# Reshaping an antibody interface against a CRM domain

The target was a CRM domain-containing protein from Thermoprotei, and the binder was an antibody Fv. All structures and binding effects here came from computer modelling, not measurement.

Target sequence: MSSEKEFRRKLERRDVNRIMSTEKAVIRIGVKGLTEGLLNEIKRQLNARGVIKIRVLKSVREKITEEDLKEFLRKINARIISRRGYVYLVAKT

Starting design: VH: EVKLVESGGDLVKPGGSLKLSCAASGFTFSNYDMSWVRQTPDKRLEWVATITARGKYTYYPDSVKGRFTISRDNAKNTLYLQMSSLKSEDTAMYYCARLLEFSWDDLDYWGQGTTVTVSS VL: DIELTQSPSSLTVTAGEKVTMSCKSSQSFSVGKYVGLDLTWYQQKPGQPPKLLIYWASNRASGVPDRFTGSGSGRDFTLTISSVQAEDLAVYYCQNNRHFTITFGAGTKLELK

In silico complex, binder last:
């Protein structure tokens, strides 16, 4: 196994700002809420991508607090690293 | 200016109880997750408890789970640590610390600490 | 359980020298193409509480001088001070918060001759 063929990029604040401005949300959280199925999907996407955007849809914004989302993500060792309104950038720890 | 001031540290006997307070000012307290971290006499740092900004969720290491309770009063801008069943290994300087917004791992402001001594 | 091993336990150097200290994790922090997100460095000067120095392995906290550089990935992280000043006399701790279990290294004490 050659480490010379793998290049790993550090996540910097300008990268976070660019991703939040330009990329579409990979996961949308709607009326079904914070389900086990959603948690498994987020885990799969994080394993594949490392960092993903999650949007909390308008219909559930009063039901799903940021605090609830933090606890939900904690279960799969993930955390919120940026927020813009109800769009969150989430990384696996 | 962010300011955190701990109080309530004392000398207590093993098995005893003690409640620590941390007065917060210079920021919107209710927007921040808060932690207690202790520094034992050998200068090691140990995380003790975390509470979310609205107080809905609390987290503890196994060493204190069931004995310590973190709480907050956002109307008084005050963080608390209720300690019970105290042991000699709980002897430490106890710091109140603020978690950086959107982070579990960055304690960006720390208080000066309050000393708890558990001794016969 | 994640363990953080810091080395050396202490350093004695002359002002102006370059200093490098190590923090090794028992588990890798690499996920996909992003690494080091949960590795933090603190500085604790004598008689003071710890102060945030570096977060996400390499990002300086506000007000931290350019002479402090964090680097590393996977399991191996370093803190470098390019030209040590008298005010840098402190104990330096690394920290992780993986699995929402906050762990600290034992510290590296920096002393000046």

Residues are numbered sequentially along each chain, not by an antibody convention.

In the starting model, heavy-chain CDR-H2 lay against an acidic stretch of target helix bearing Glu67, Asp68 and Glu71. CDR-H3 covered the target strand from Arg79 to Arg83, forming salt bridges with both arginines. The light chain met the target's basic segment around Arg9 and its hydrophobic Leu11, Val16, Val51 and Ile81. Each variant was built on the best design so far, the incumbent, and compared with it.

## Variant 1

The binder bearing heavy-chain Tyr59 to Asn and Phe102 to Gln was predicted to fall far short of the incumbent. Tyr59 had hydrogen-bonded to target Glu71 and leaned on Arg74, while Phe102 had rested against target Glu66, Ile80, Ile81 and Arg83. No reliable pose emerged, but the smaller, polar replacements plausibly gave up packing.

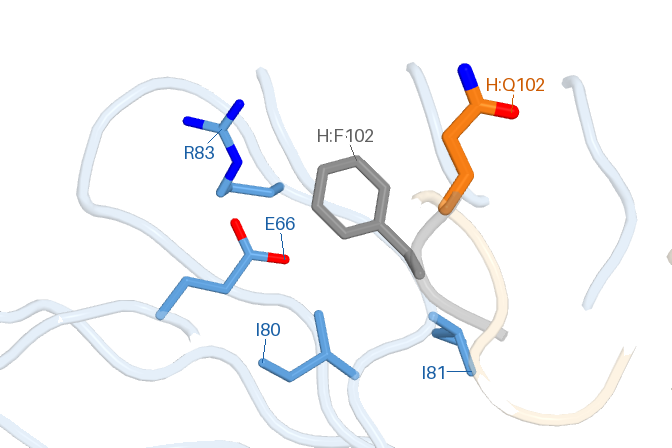
Heavy-chain Phe102 to Gln, with the old side chain gray, the new one orange, and target Glu66, Ile80, Ile81 and Arg83 blue. Here and below, any dashes link polar atoms that lie close in one sampled model; the text follows the consensus of the predictions, so the two can differ.

## Variant 2

With heavy-chain Gly55 to Phe and light-chain Ser58 to Trp, the modelled complex seemed far more loosely bound. Gly55 had only grazed target Glu67, and Ser58 had hydrogen-bonded to target Lys10. Large rings may not fit these small sites, though their placement was uncertain.

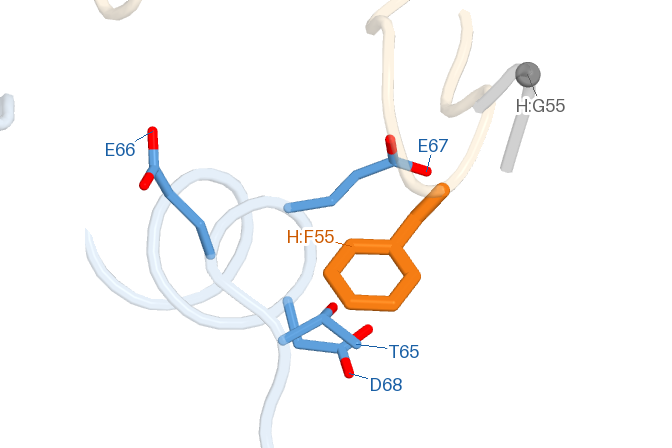
Heavy-chain Gly55 to Phe, overlaid on the earlier pose near target Glu66, Glu67 and Asp68.

## Variant 3

The heavy-chain Tyr59 to Asn and Phe102 to His variant was predicted to bind much worse. Histidine kept a ring at the position facing the target strand, yet the binder found no convincing placement. Asparagine may have been too short to reach target Glu71 as tyrosine had.

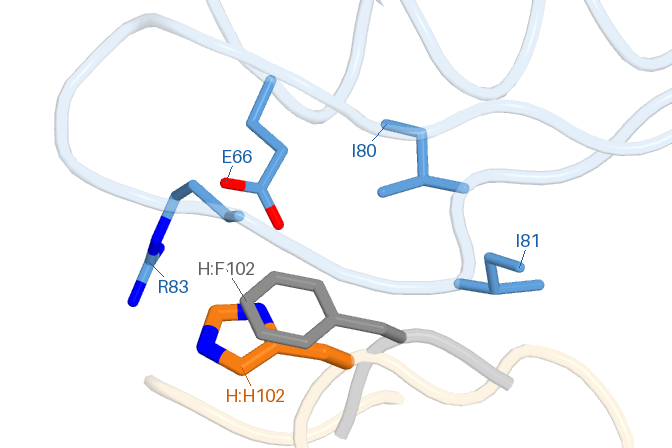
Heavy-chain Phe102 to His, overlaid on the earlier pose near target Ile80, Ile81 and Arg83.

## Variant 4

Following heavy-chain Tyr57 to Trp and Tyr59 to Ser, predicted binding was sharply reduced. The tyrosines had lain along the target helix, hydrogen-bonding to its Asp68 and Glu71 respectively. The new contacts were unclear, but tryptophan lacks the hydroxyl and serine lacks the reach.

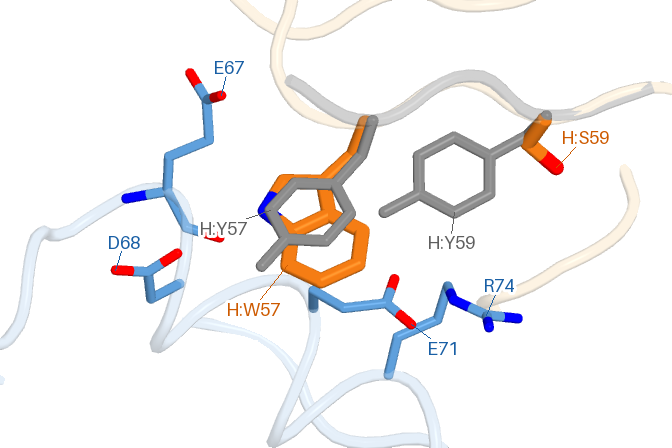
Heavy-chain Tyr57 to Trp and Tyr59 to Ser, overlaid near target Asp68, Glu71 and Arg74.

## Variant 5

Owing to heavy-chain Arg54 to Tyr and Tyr59 to Phe, the modelled complex weakened greatly. Arg54 had met target Glu67 through packing and a backbone hydrogen bond. No dependable pose remained. Losing a positive charge beside the acidic helix could have mattered, as could losing the hydroxyl that bonded to target Glu71.

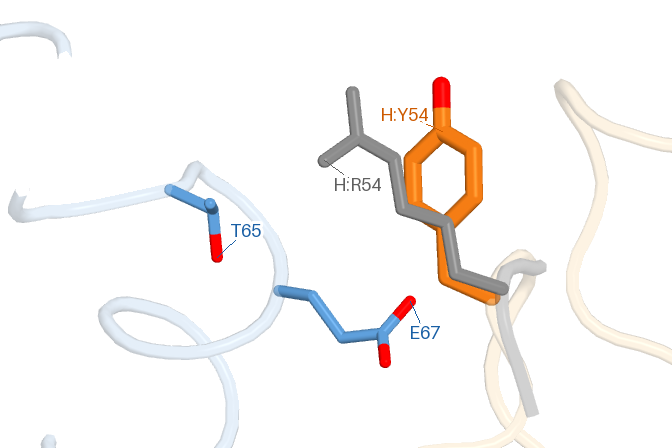
Heavy-chain Arg54 to Tyr, overlaid on the earlier pose near target Thr65 and Glu67.

## Variant 6

The binder bearing heavy-chain Tyr57 to Asn and light-chain Arg98 to Ser badly underperformed the incumbent in predicted binding. Tyr57 had spanned target Glu67, Asp68 and Glu71, whereas Arg98 had merely brushed target Thr93. That made the tyrosine the likelier loss, although the variant could not be placed reliably.

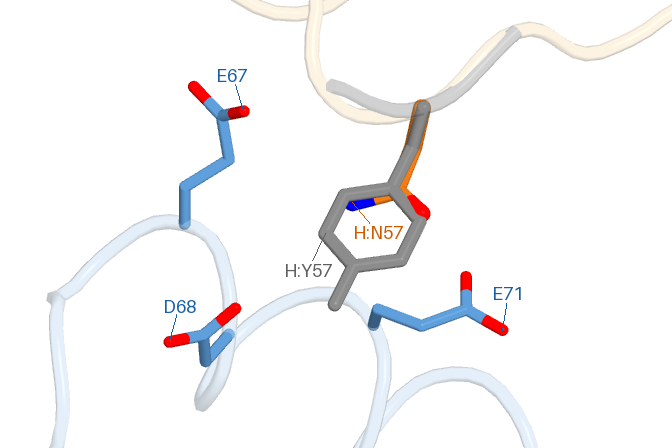
Heavy-chain Tyr57 to Asn, overlaid near target Glu67, Asp68 and Glu71.

## Variant 7

With light-chain Tyr34 to Asn and Tyr55 to Arg, the modelled complex seemed about as tightly bound. Position 34 lost its hydrogen bond to target Arg9 and its packing against Leu11 and Val51. Framework position 55 traded a hydrogen bond to target Arg13 for a like charge beside it.

The pose shifted, and a new salt bridge between light-chain Asp38 and target Arg79 may have compensated. The starting design remained the incumbent.

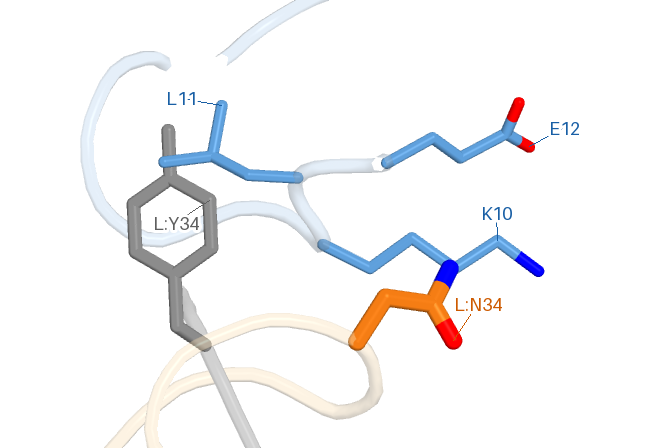
Light-chain Tyr34 to Asn near target Lys10, Leu11 and Glu12, with the old binder overlaid on the new pose.

## Variant 8

The heavy-chain Asp33 to Tyr and light-chain Asn97 to Arg variant was predicted to bind far worse. Tyrosine could not keep the aspartate's salt bridge to target Lys70, and arginine added bulk and charge where Asn97 had scarcely met target Thr93. Either could explain the lack of a settled pose.

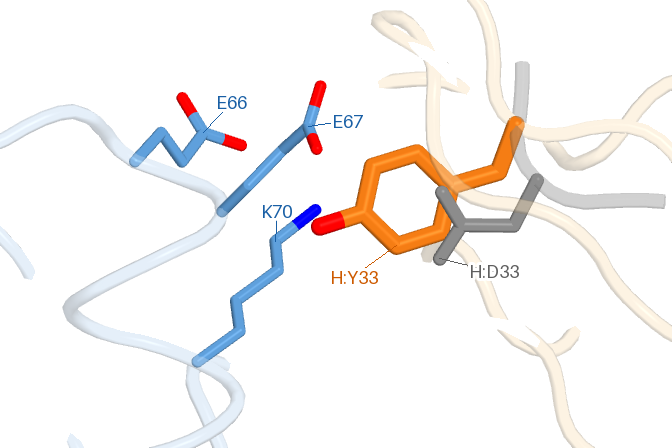
Heavy-chain Asp33 to Tyr beside target Glu66, Glu67 and Lys70.

## Variant 9

Following heavy-chain Tyr59 to Arg and Phe102 to Leu, computed binding dropped steeply. In principle, arginine could pair with target Glu71 and leucine could suit the target's isoleucines, but no trustworthy pose appeared. Tyr59 had also touched target Arg74, which might repel another arginine.

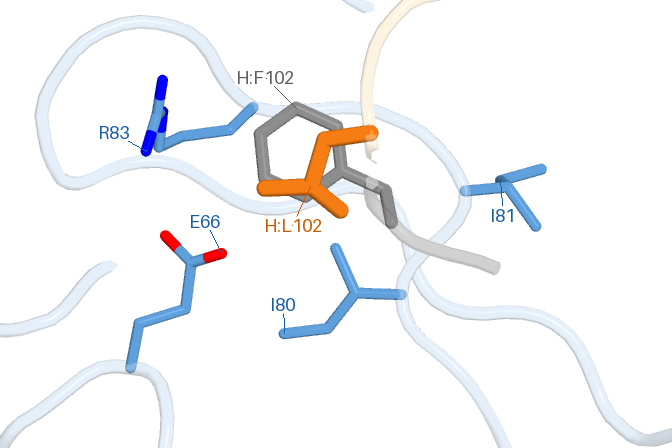
Heavy-chain Phe102 to Leu, overlaid near target Ile80, Ile81 and Arg83.

## Variant 10

Owing to heavy-chain Ala53 to Gly and Tyr57 to His, the complex was predicted to weaken severely. Ala53 had hardly touched target Glu67, but glycine may have loosened the loop, and histidine may have missed the tyrosine's hydrogen bond to target Asp68. The pose was too uncertain to tell.

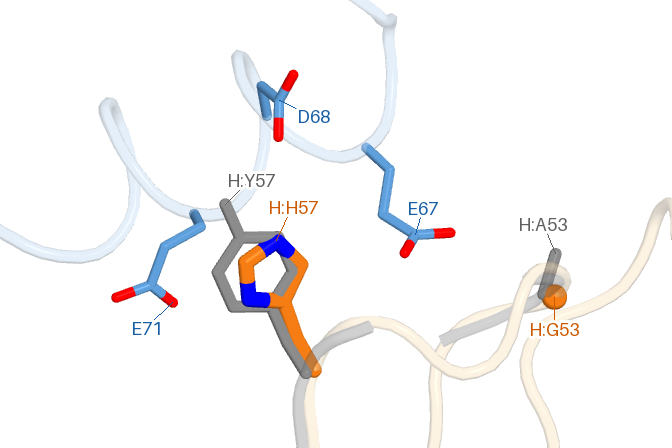
Heavy-chain Ala53 to Gly and Tyr57 to His, overlaid near target Glu67, Asp68 and Glu71.

## Variant 11

The binder bearing heavy-chain Tyr57 to His and Asp105 to Trp trailed far behind the incumbent in predicted binding. Besides replacing a tyrosine on the target helix, it removed the charge that had paired with target Arg79. Disturbing both helix and strand contacts may be why no clear pose survived.

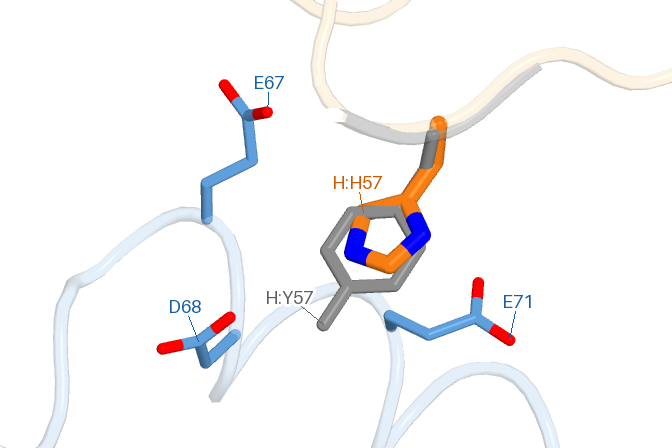
Heavy-chain Tyr57 to His beside target Glu67, Asp68 and Glu71.

## Variant 12

With heavy-chain Trp104 to Asn and light-chain Ser30 to Asp, the modelled complex seemed more tightly bound. Trp104 had pressed against target Arg79, while the asparagine only skimmed target Ile81. Asp30 turned a glancing contact with target Arg8 into a salt bridge, a natural match for this basic segment.

Light-chain Asn59 also gained a hydrogen bond to the backbone of target Leu11. The light-chain gains may have outweighed the lost tryptophan packing, and both changes were carried forward.

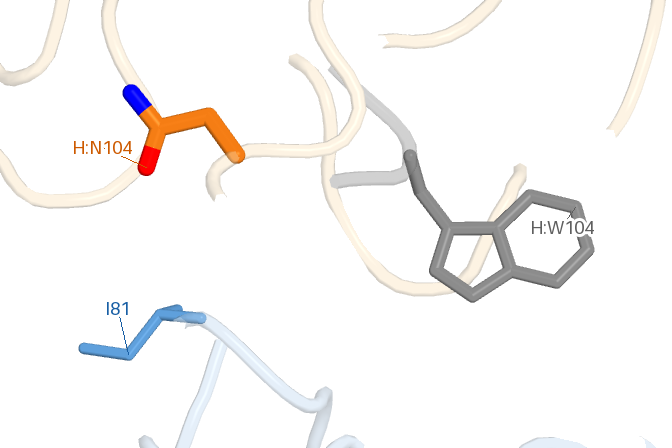
Heavy-chain Trp104 to Asn near target Ile81, with the old binder overlaid on the new pose.

## Variant 13

The light-chain Val31 to Asn and His99 to Gln variant was predicted to bind better. Asn31 kept the valine's packing against target Gly50 and Lys92 and added hydrogen bonds to their backbones, which a hydrocarbon side chain cannot make.

Gln99 gave up the histidine's packing and hydrogen bonds with target Arg74 and Asn77. The contacts suggested a favorable trade, though neither change was tested alone. Both entered the incumbent.

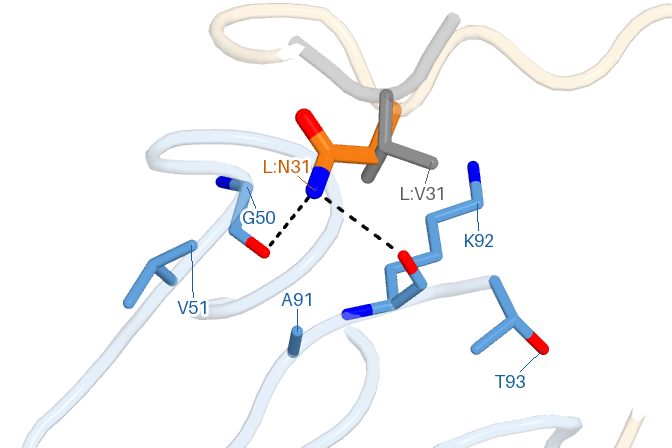
Light-chain Val31 to Asn beside target Gly50, Val51 and Lys92.

## Variant 14

Following heavy-chain Phe102 to Pro and light-chain Asn97 to His, predicted binding was enhanced. Pro102 lost the phenylalanine's contact with target Ile81 but lay against Ile80, Ser82 and Arg83, and gained a backbone hydrogen bond with target Lys70. Proline restricts the backbone and may have held the loop in a suitable shape.

His97 lost a backbone hydrogen bond with target Arg79, while light-chain Asp30 gained a salt bridge to target Arg9. Both changes were kept, their separate effects unresolved.

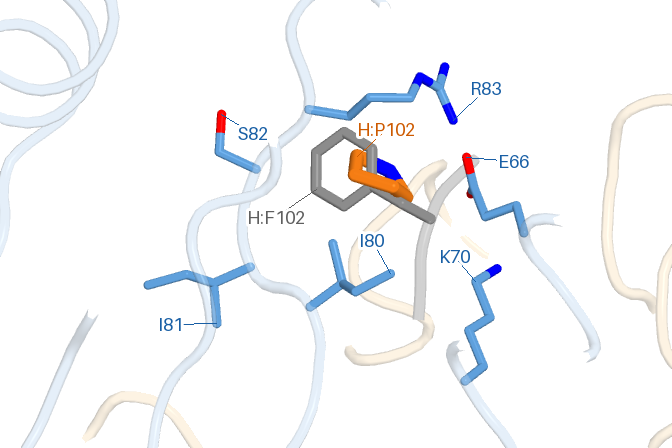
Heavy-chain Phe102 to Pro beside target Lys70, Ile80, Ser82 and Arg83.

## Variant 15

Owing to light-chain Leu37 to Tyr and Gln99 to Met, the modelled complex weakened greatly. Tyr37 kept the leucine's contacts and added packing against target Arg79. Gln99 had by now formed a hydrogen bond to target Asn77, which methionine lost.

Light-chain Asn31 also lost its bond to the backbone of target Lys92, and light-chain Asp30 switched from target Arg9 to Arg8. The larger ring may have displaced CDR-L1.

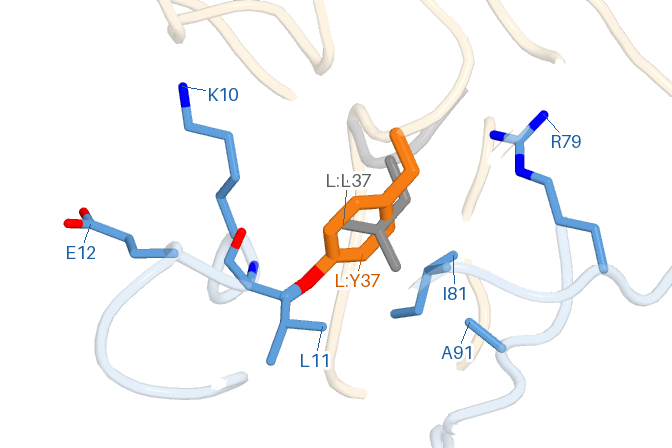
Light-chain Leu37 to Tyr beside target Leu11, Arg79 and Ile81.

## Variant 16

The binder bearing heavy-chain Ser103 to Gly and light-chain Lys33 to Asp was predicted to perform far below the incumbent. Ser103 had rested on target Ile81, and Lys33 had shared a backbone hydrogen bond with target Arg9. An acid looked suitable for that basic segment, yet no reliable pose formed. Either change might have altered a loop's shape.

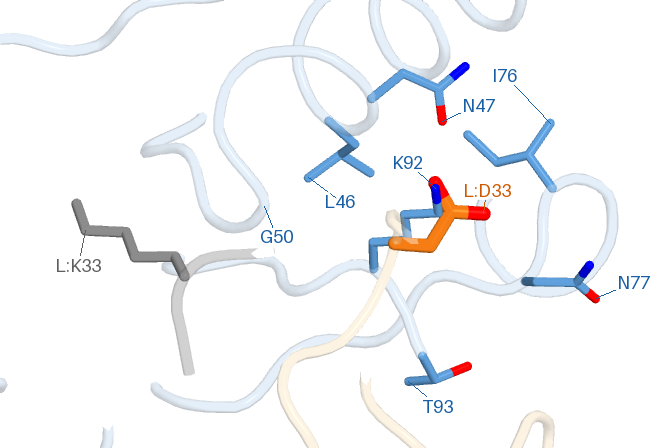
Light-chain Lys33 to Asp, overlaid on the earlier pose with target Gly50, Asn77, Lys92 and Thr93.

## Variant 17

With heavy-chain Ser103 to Gly and light-chain Asn31 to Val, the modelled complex seemed much more loosely bound. Gly103 exchanged packing against target Ile81 for a backbone hydrogen bond with Ile80. Val31 touched target Lys92 and Thr93 but lost the asparagine's bonds to the target backbone. Those bonds probably mattered, though a more flexible CDR-H3 could also have hurt.

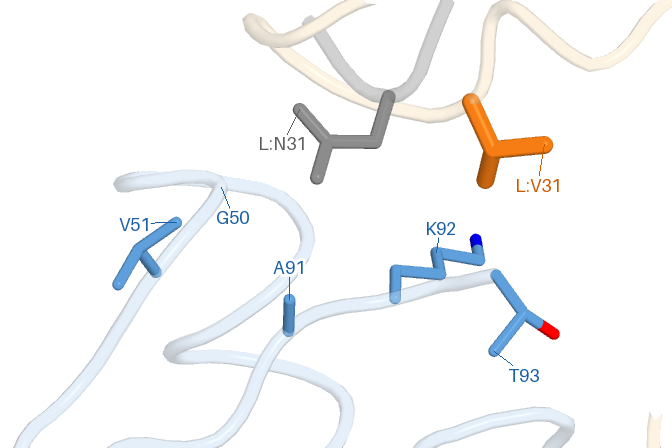
Light-chain Asn31 to Val beside target Gly50, Lys92 and Thr93.

## The final design

Variant 14 was the best overall, with far better predicted binding than the start and a moderately confident interface. It carried heavy-chain Pro102 and Asn104, plus light-chain Asp30, Asn31, His97 and Gln99.

Final sequence: VH: EVKLVESGGDLVKPGGSLKLSCAASGFTFSNYDMSWVRQTPDKRLEWVATITARGKYTYYPDSVKGRFTISRDNAKNTLYLQMSSLKSEDTAMYYCARLLEPSNDDLDYWGQGTTVTVSS VL: DIELTQSPSSLTVTAGEKVTMSCKSSQSFDNGKYVGLDLTWYQQKPGQPPKLLIYWASNRASGVPDRFTGSGSGRDFTLTISSVQAEDLAVYYCQNHRQFTITFGAGTKLELK

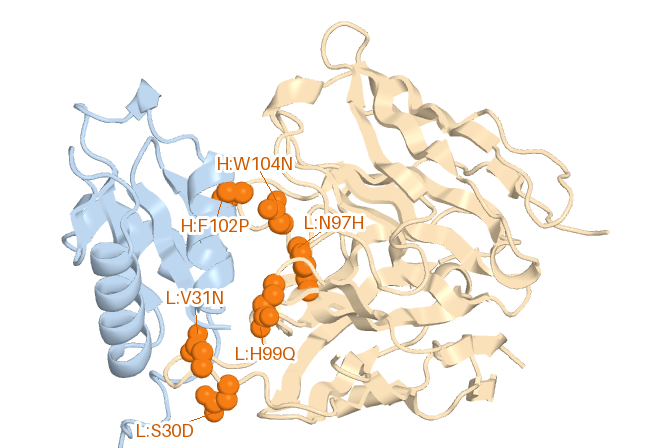
The final complex, with the target pale blue, the binder pale orange and side chains that differ from the start as orange spheres.

## What this target wants

Because changes came in pairs, individual preferences remain inferences. Along the target helix, the predictions favored heavy-chain Tyr57 and Tyr59, whose rings supplied packing and whose hydroxyls suited target Asp68 and Glu71. Every variant replacing either fared far worse, even with another aromatic residue.

They also favored acids facing the target's basic residues: heavy-chain Asp33, Glu101 and Asp105 met target Lys70, Arg83 and Arg79 respectively, and light-chain Asp30 met target Arg8 or Arg9. In CDR-H3, compact side chains did well, with heavy-chain Pro102 and Ser103 against the target strand and heavy-chain Asn104 hydrogen-bonding to target Lys70.

The best model used light-chain amides to bond with the target, Asn31 reaching its Gly50 and Lys92 backbones and Gln99 its Asn77. Hydrophobic light-chain Leu37 and Trp56 covered target Leu11. The predictions disfavored variants that swapped salt-bridging aspartates for aromatics, put large rings at small loop positions, or introduced glycine into the heavy-chain contact loops.